# Case study: a helical minibinder on an OmpH family protein

The target is an OmpH family outer membrane protein from Flavobacteriaceae, and the binder is a 71-residue minibinder. Structures and outcomes alike are computed: every effect on binding described here is a model's estimate, and none has been tested at the bench.

Target sequence: MIKRFIGIAAIAVLMVSCNEQKTAYVDTTKLIKEYKEMEDVQATFTSKTDSLRKQLDSVGRAFQQEVQEYQQGMKSMSESERQQKEQELMRKQQMIQQSQQMQSNRLREESNAVMDSMVNKVKGYVKEYGEKNGYTYIFGSNESGNIMYGKEDLDITDEILEKLNKDYGGGAAEDTSATE

Starting binder sequence: DDDDDESVFERYEKFQEFLEALQKPLEDDGDGSPESVFSVFMEFLKENDDVDPREAVRAFFVALIQFRQNQ

The two are predicted to dock like this:
């Protein structure tokens, strides 16, 4: 008896779909920790913050000493002399507060400008990397858990870090003046 | 000395409160302002003048980056 060949057509239907979106992610916590320019910027900002804190403390103690000296000597002053001194101390307090506010605002503006510069630089590198390598999306991962799972081979953090750190350290920082 | 032990524990708790306070401007009911993040940072340093500022600066920068990611 002749056997029928019915099964051949079913095989062709299983071929498939070939369009994968190319995606990656970057661990922003690791970027902050291991990006050398970010480390140097944090060190500079730490030094400026500590200097400001020390300056504010010194000015504050000097003013408190002036107030105490006035309080100790006020019995020997005329009422007119007391009013003049108190007005002088109030004016000095206002100048100190204005100076502290201005210095604090300058530090805040610097932190924002530096952070904007760092973020824009990282975004520029990631954009260029994505375009060059045909990525559709590159996601930023952070500690909020916005990415609960990513395959390790989709993590491009080390490649981005290598390029960022090479560009920061590879410019004109070679030690060509050393006697070697 | 008991003051040394309590001081270390109090500093740890104050730093954890600082970390939580840095996140408040970023929350759904926060004001979404980097000025508020900076104010939290400066207030912590003023109130804790014996703390090494390096870890506070790191936490502040992390908060500024997180603010920018939530934009």
């Amino acid at each position: 008896m002749i056997k029928r060949f019915i099964g051949i057509a079913a095989i062709a239907v299983l071929m498939v779909s070939c369009n994968e979106q190319k995606t990656a992610y970057v661990d922003t916590t690791k970027l902050i920790k291991e990006y050398k320019e970010m480390e140097d910027v944090q060190a500079t900002f730490t030094s400026k913050t500590d200097s400001l804190r020390k300056q504010l403390d010194s000015v504050g103690r000097a003013f408190q000493q002036e107030v105490q000296e006035y309080q100790q000597g006020m019995k020997s002053m005329s009422e007119s002399e007391r009013q003049q001194k108190e007005q002088e101390l109030m004016r000095k307090q206002q100048m100190i507060q204005q100076s502290q506010q201005m210095q604090s605002n300058r530090l805040r503006e610097e932190s924002n400008a530096v952070m904007d510069s760092m973020v824009n630089k990282v975004k520029g590198y990631v954009k260029e990397y994505g375009e060059k390598n045909g990525y559709t999306y590159i996601f930023g991962s952070n500690e909020s858990g916005n990415i609960m799972y990513g395959k390790e081979d989709l993590d491009i953090t080390d490649e981005i870090l290598e390029k960022l750190n090479k560009d920061y350290g590879g410019g004109a920082a070679e030690d060509t003046s050393a006697t070697e | 000395d008991d003051d040394d032990d309590e001081s270390v524990f109090e500093r740890y708790e104050k730093f954890q409160e600082f970390l939580e306070a840095l996140q408040k401007p970023l929350e759904d009911d926060g004001d979404g302002s980097p000025e508020s993040v900076f104010s939290v940072f400066m207030e912590f340093l003023k109130e804790n003048d014996d703390v090494d500022p390096r870890e506070a600066v790191r936490a502040f920068f992390v908060a500024l980056i997180q603010f920018r990611q939530n934009q």

The modelled site lies mostly on helices of the target. One stretch offers Gln42, Phe45, Thr46, Thr49 and Arg53; another runs from Ser104 through Arg108, Ser111 and Met115 to Lys123. Ile32 and Met38 add further apolar surface, and Asn142 sits in a loop at the edge.

The binder meets this surface with its second and third helices and the loop between them. Its Phe38, Phe41, Val57, Phe60, Phe61 and Ile65 supply the apolar core. Around them, the backbones of Asn48 and Val51 hydrogen-bond to the target's Arg53, while the side chain of Arg68 forms a salt bridge with the target's Asp116.

## Step 1: Leu45Ser, Arg54Ser, Val57Thr

These replacements fall on helix 2 (45) and helix 3 (54 and 57). The variant ranks far worse in silico, and the starting design remains the current lead. Leu45 packs against the target's Thr49, and Val57 against Gln42, Phe45 and Thr46; Arg54 only grazes Thr46. With the changes, the model no longer places the binder with confidence. Losing apolar surface at 45 and 57 may contribute, though the three effects cannot be separated.

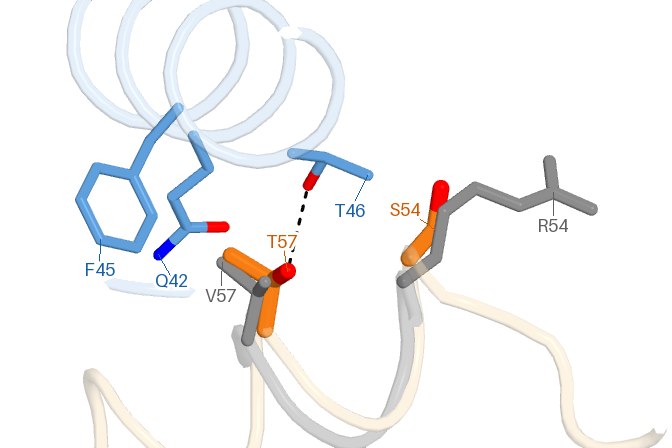
Val57Thr and Arg54Ser beside the target's Gln42, Phe45 and Thr46, with the old side chains gray, the new ones orange and the target's residues blue. The close-ups each come from a single predicted structure, whose polar contacts are dashed; the discussion ignores those that don't recur across predictions.

## Step 2: Leu45Met, Arg54Met, Arg68Ile

Positions 45 and 54 change again, joined by 68 near the end of helix 3. Predicted affinity is far lower, so the current lead stands. Arg68 had paired with the target's Asp116, hydrogen-bonded to the backbone of Asn112 and packed on Met115. Isoleucine cannot make the charged or hydrogen-bonding contacts, a likely part of the loss. No dependable placement emerges for the variant.

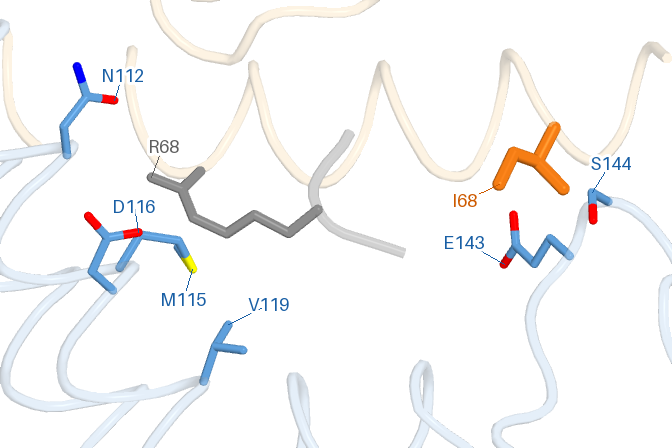
Arg68Ile, laid onto the earlier design's pose, near the target's Asn112, Met115, Asp116 and Val119.

## Step 3: Pro53Ala, Phe60Tyr, Ile65Met

All three replacements lie on helix 3. Together they outperform the starting design in silico and are carried forward as the current lead. Ala53 makes only light contact with the target's Thr46, Asp50 and Arg53, where Pro53 had packed on Thr46 and Asp50. Tyr60 keeps the packing on Phe45 and Ser111 and adds a hydrogen bond to Ser111. Met65 still covers Ile32 and Met115 and now reaches Val119. The added contacts at 60 and 65 plausibly help, but no single replacement can claim the gain.

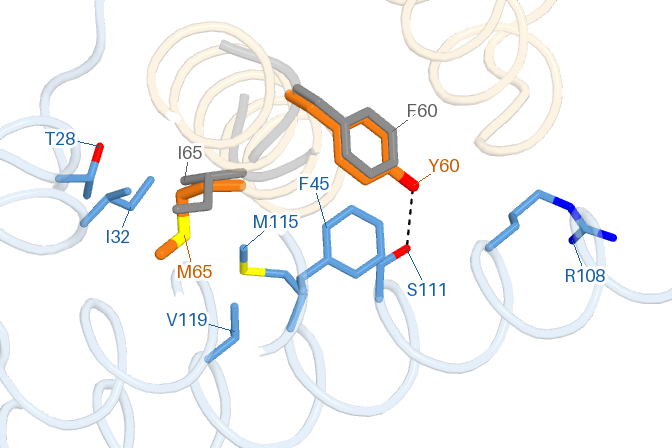
Ile65Met and Phe60Tyr near the target's Ile32, Phe45, Ser111, Met115 and Val119.

## Step 4: Val51Gln, Arg54Ile

One replacement is in the loop, the other at the start of helix 3. The modelled interface deteriorates severely, and the current lead is kept. Val51 offers a backbone hydrogen bond to the target's Arg53, while Arg54 merely brushes Thr46. The variant has no trustworthy pose. Such slender contacts do not explain so large a fall.

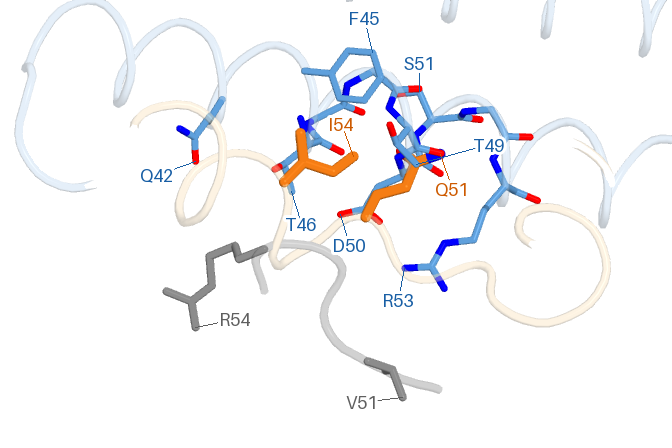
Arg54Ile and Val51Gln, laid onto the earlier design's pose, near the target's Thr46, Asp50 and Arg53.

## Step 5: Leu45Thr, Val57Asn, Phe61Lys

Three apolar residues on helices 2 and 3 become polar or charged. The result ranks far worse than the current lead, which is unchanged. Phe61 packs among the target's Met38, Val41, Gln42, Phe45 and Met115; Val57 shares Gln42 and Phe45 and also touches Thr46; Leu45 lies on Arg53. Placing polar groups and a charge against this largely apolar patch is a reasonable explanation for the uncertain docking, but the set does not show which change matters most.

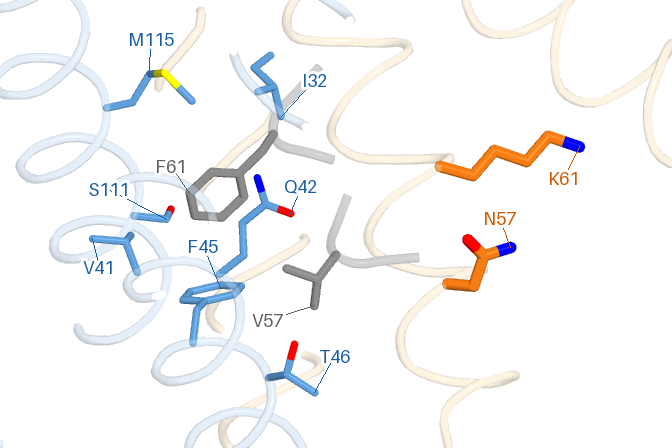
Phe61Lys and Val57Asn, laid onto the earlier design's pose, near the target's Val41, Gln42, Phe45, Thr46 and Met115.

## Step 6: Ala53Met, Arg54Asn, Val57Phe

This trio lies along the first part of helix 3. It is predicted to diminish binding sharply, and the current lead carries on. Ala53 sits lightly by the target's Thr46, Asp50 and Arg53, and Val57 packs on Gln42, Phe45 and Thr46. Methionine and phenylalanine are both larger than what they replace, so crowding is possible. The model finds no position it can support for the variant.

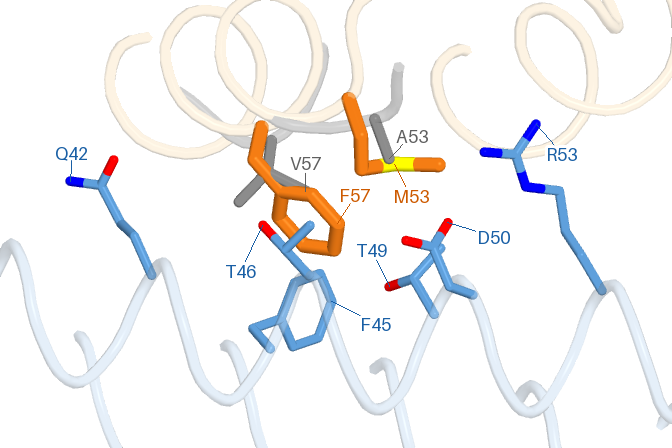
Val57Phe and Ala53Met, laid onto the earlier design's pose, near the target's Gln42, Phe45, Thr46, Asp50 and Arg53.

## Step 7: Glu35Asp, Arg58Lys

Helix 2 receives a shorter acid and helix 3 a different base. Predicted affinity is essentially level, and neither replacement is carried forward. Asp35 preserves both the packing and the salt bridge with the target's Arg108. Arg58 lies near the like-charged Lys33, whereas Lys58 skims Gln42. Conserved charge at both positions fits the even result.

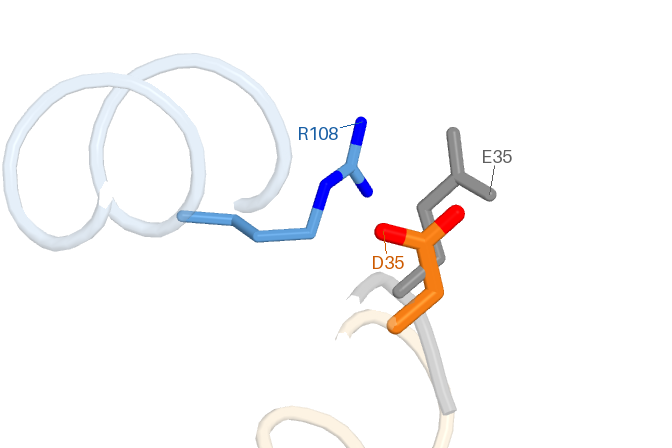
Glu35Asp beside the target's Arg108.

## Step 8: Phe38Asn, Ala53Phe, Arg68Phe

The replacements span helix 2 (38) and both ends of helix 3 (53 and 68). The variant underperforms badly in silico, leaving the current lead in place. Phe38 packs on the target's Ser104, Leu107 and Arg108; Arg68 bonds to Asn112 and pairs with Asp116. Asparagine gives up aromatic surface and phenylalanine gives up positive charge, both plausible costs. The binder's placement becomes unreliable.

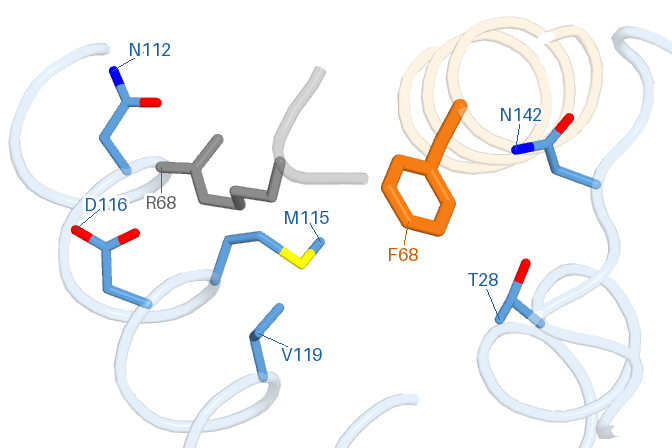
Arg68Phe, laid onto the earlier design's pose, near the target's Asn112, Met115, Asp116 and Val119.

## Step 9: Asn48Val, Gln66Tyr

One change is in the loop and one is on helix 3. The pair ranks worse, so the current lead stays. Tyr66 keeps the packing on the target's Asn142 and extends to Ser144. At the loop, however, the backbone hydrogen bonds from both 48 and 51 to Arg53 disappear, and Val48 has no lasting contact. Their loss probably outweighs the small gain at 66.

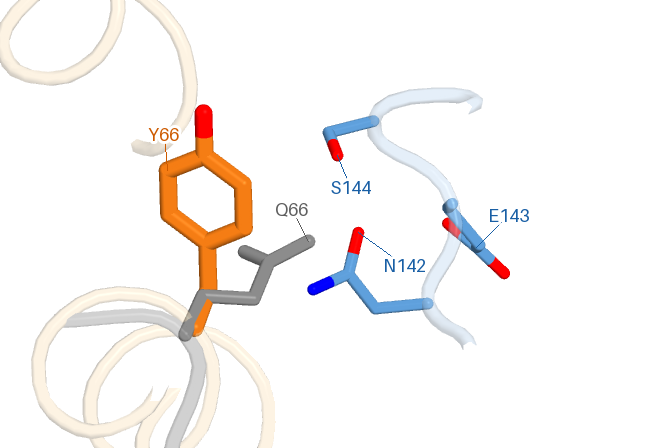
Gln66Tyr near the target's Asn142, Glu143 and Ser144.

## Step 10: Phe38Leu, Val57Pro, Val62Ile

Helix 2 changes at 38, and helix 3 at 57 and 62. The modelled interface is far poorer, and the current lead holds. Phe38 covers the target's Ser104, Leu107 and Arg108, Val57 covers Gln42, Phe45 and Thr46, and Val62 touches Ile32. Proline is poorly suited to the interior of a helix, so Val57Pro is a plausible contributor to the loss of a credible pose; its share remains unknown.

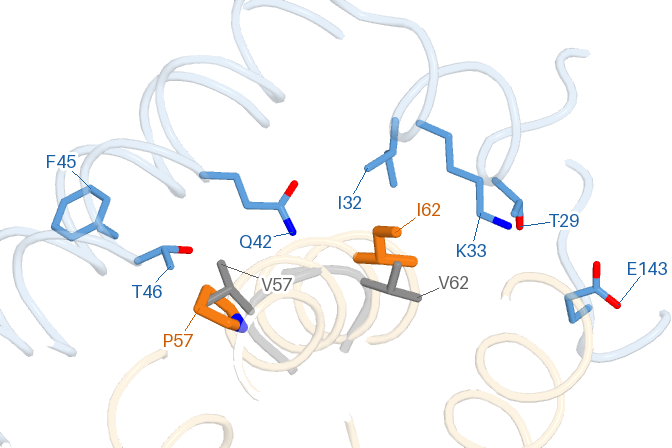
Val57Pro and Val62Ile near the target's Ile32, Gln42, Phe45 and Thr46.

## Step 11: Phe41Ile, Val62Ile, Arg68Lys

Helix 2 loses an aromatic ring, while helix 3 has two conservative replacements. Predicted affinity falls heavily, and nothing is carried forward. Phe41 had packed on the target's Phe45 and Thr49, and Arg68 had bonded to Asn112 and Asp116. Lysine retains the positive charge, so loss of charge cannot explain this result. The missing aromatic surface at 41 may contribute, but the modelled placement is too uncertain to tell.

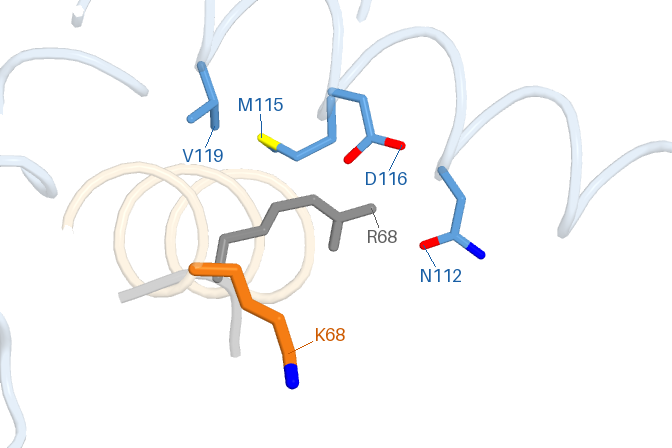
Arg68Lys, laid onto the earlier design's pose, near the target's Asn112, Met115, Asp116 and Val119.

## Step 12: Glu35Asp, Gln69Leu

Asp35 returns on helix 2, now with an apolar residue near the end of helix 3. The pair is predicted to boost binding, and both replacements enter the current lead. Asp35 keeps its salt bridge with the target's Arg108 and gains a hydrogen bond to Asn112. Leu69 gives up Gln69's contacts with Asn142 but packs on Thr28, Ile32, Val122 and Lys123. Greater apolar contact at 69 is a likely benefit, although the two changes are not separated.

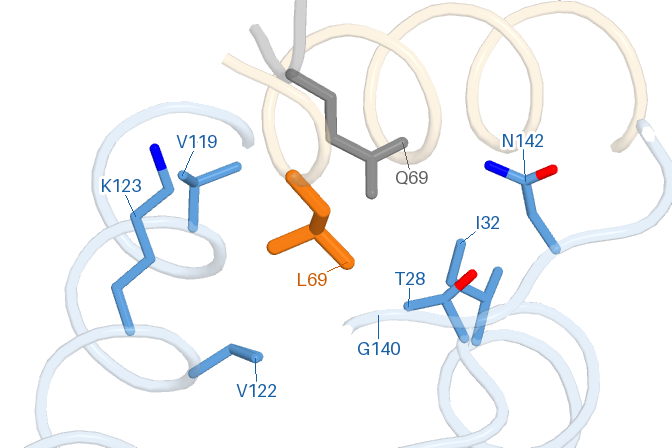
Gln69Leu near the target's Thr28, Ile32, Val122, Lys123 and Asn142.

## Step 13: Val51Ile, Arg54Lys

The loop and the start of helix 3 each receive a close relative. The variant performs about as well as the current lead, which is retained. Ile51 maintains the backbone hydrogen bond to the target's Arg53, and Lys54 still only grazes Thr46. Similar character and unchanged contacts fit the result.

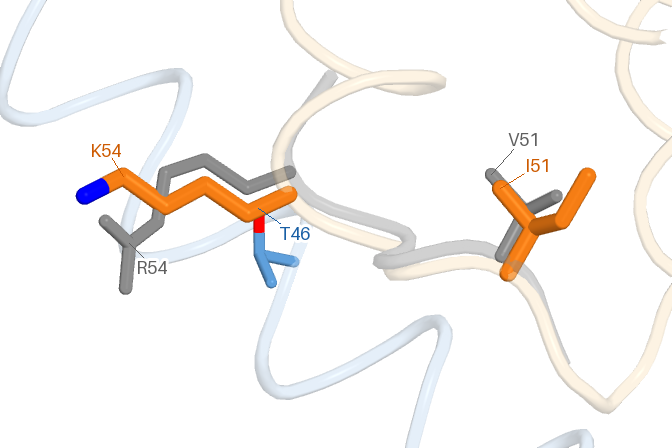
Val51Ile and Arg54Lys near the target's Thr46.

## Step 14: Phe61Ser, Met65Ile

Both replacements are on helix 3. In silico there is little to choose between variant and current lead, and the latter is kept. Phe61 had packed broadly, from the target's Met38 and Phe45 to Met118; Ser61 retains only Met115 and adds a hydrogen bond to Gln42. Ile65 keeps Ile32, Met38, Met115 and Met118 but releases Tyr35. The contacts do not explain why so much lost packing costs so little.

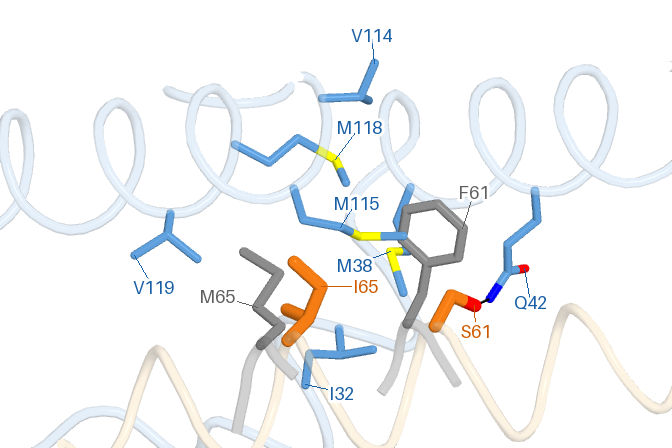
Met65Ile and Phe61Ser near the target's Ile32, Met38, Gln42, Met115 and Met118.

## Step 15: Phe41Val, Leu69Tyr

Helix 2 changes at 41 and helix 3 at 69. The pair ranks far worse, and the current lead is unchanged. Val41 loses the contact with the target's Phe45, while Tyr69 keeps Thr28 but leaves Ile32, Val122 and Lys123. Asp35 also loses its hydrogen bond to Asn112. Reduced apolar packing at both positions is a plausible cause, though their shares are unknown.

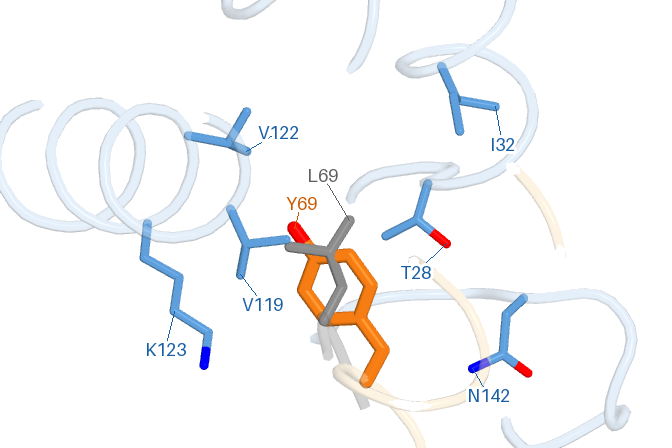
Leu69Tyr near the target's Thr28, Ile32, Val122 and Lys123.

## The final design

The overall best is the lead from Step 12, carrying Glu35Asp, Pro53Ala, Phe60Tyr, Ile65Met and Gln69Leu. It is predicted to outperform the starting design.

Final binder sequence: DDDDDESVFERYEKFQEFLEALQKPLEDDGDGSPDSVFSVFMEFLKENDDVDAREAVRAYFVALMQFRLNQ

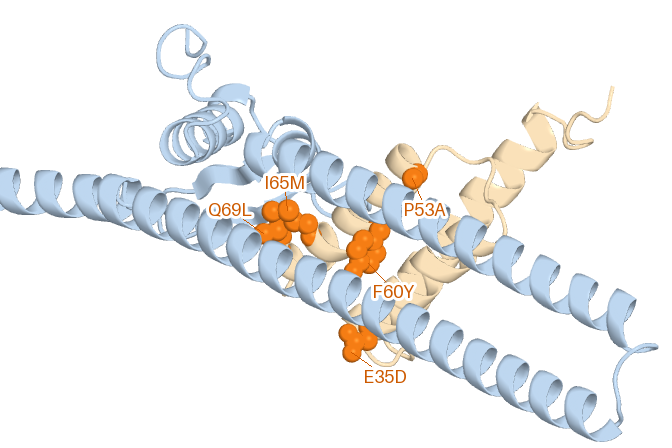
The whole final complex, with the target pale blue, the binder pale orange and the side chains that differ from the start shown as orange spheres.

## What this target wants from a binder

The predictions favor an apolar face on the binder's helices. Phe38 and Phe41 are best left aromatic, and Val57 left as valine: every set that altered them ranked far worse, though always alongside other changes. Leu45 calls for the same caution. Position 61 is less clear, since serine was tolerated in one pair while lysine appeared in a failing trio.

On helix 3, small Ala53, Tyr60 and Met65 arrived together in an improved design; Ile65 also seems workable. At 69, leucine suits the patch around the target's Ile32 and Val122 better than glutamine or tyrosine appears to, with partner changes clouding both comparisons.

Charge matters at the rim. An acid at 35 suits the target's Arg108. Arg68 faces Asp116, and even lysine there appeared only in a failing set. A base at 54 is the safer choice, although its faint contact does not explain why.

In the loop, the predictions favor keeping Asn48 and an apolar residue at 51, preserving the backbone hydrogen bonds to Arg53. What to avoid is polar replacement across the apolar face, bulk at 53, and proline within helix 3 at 57.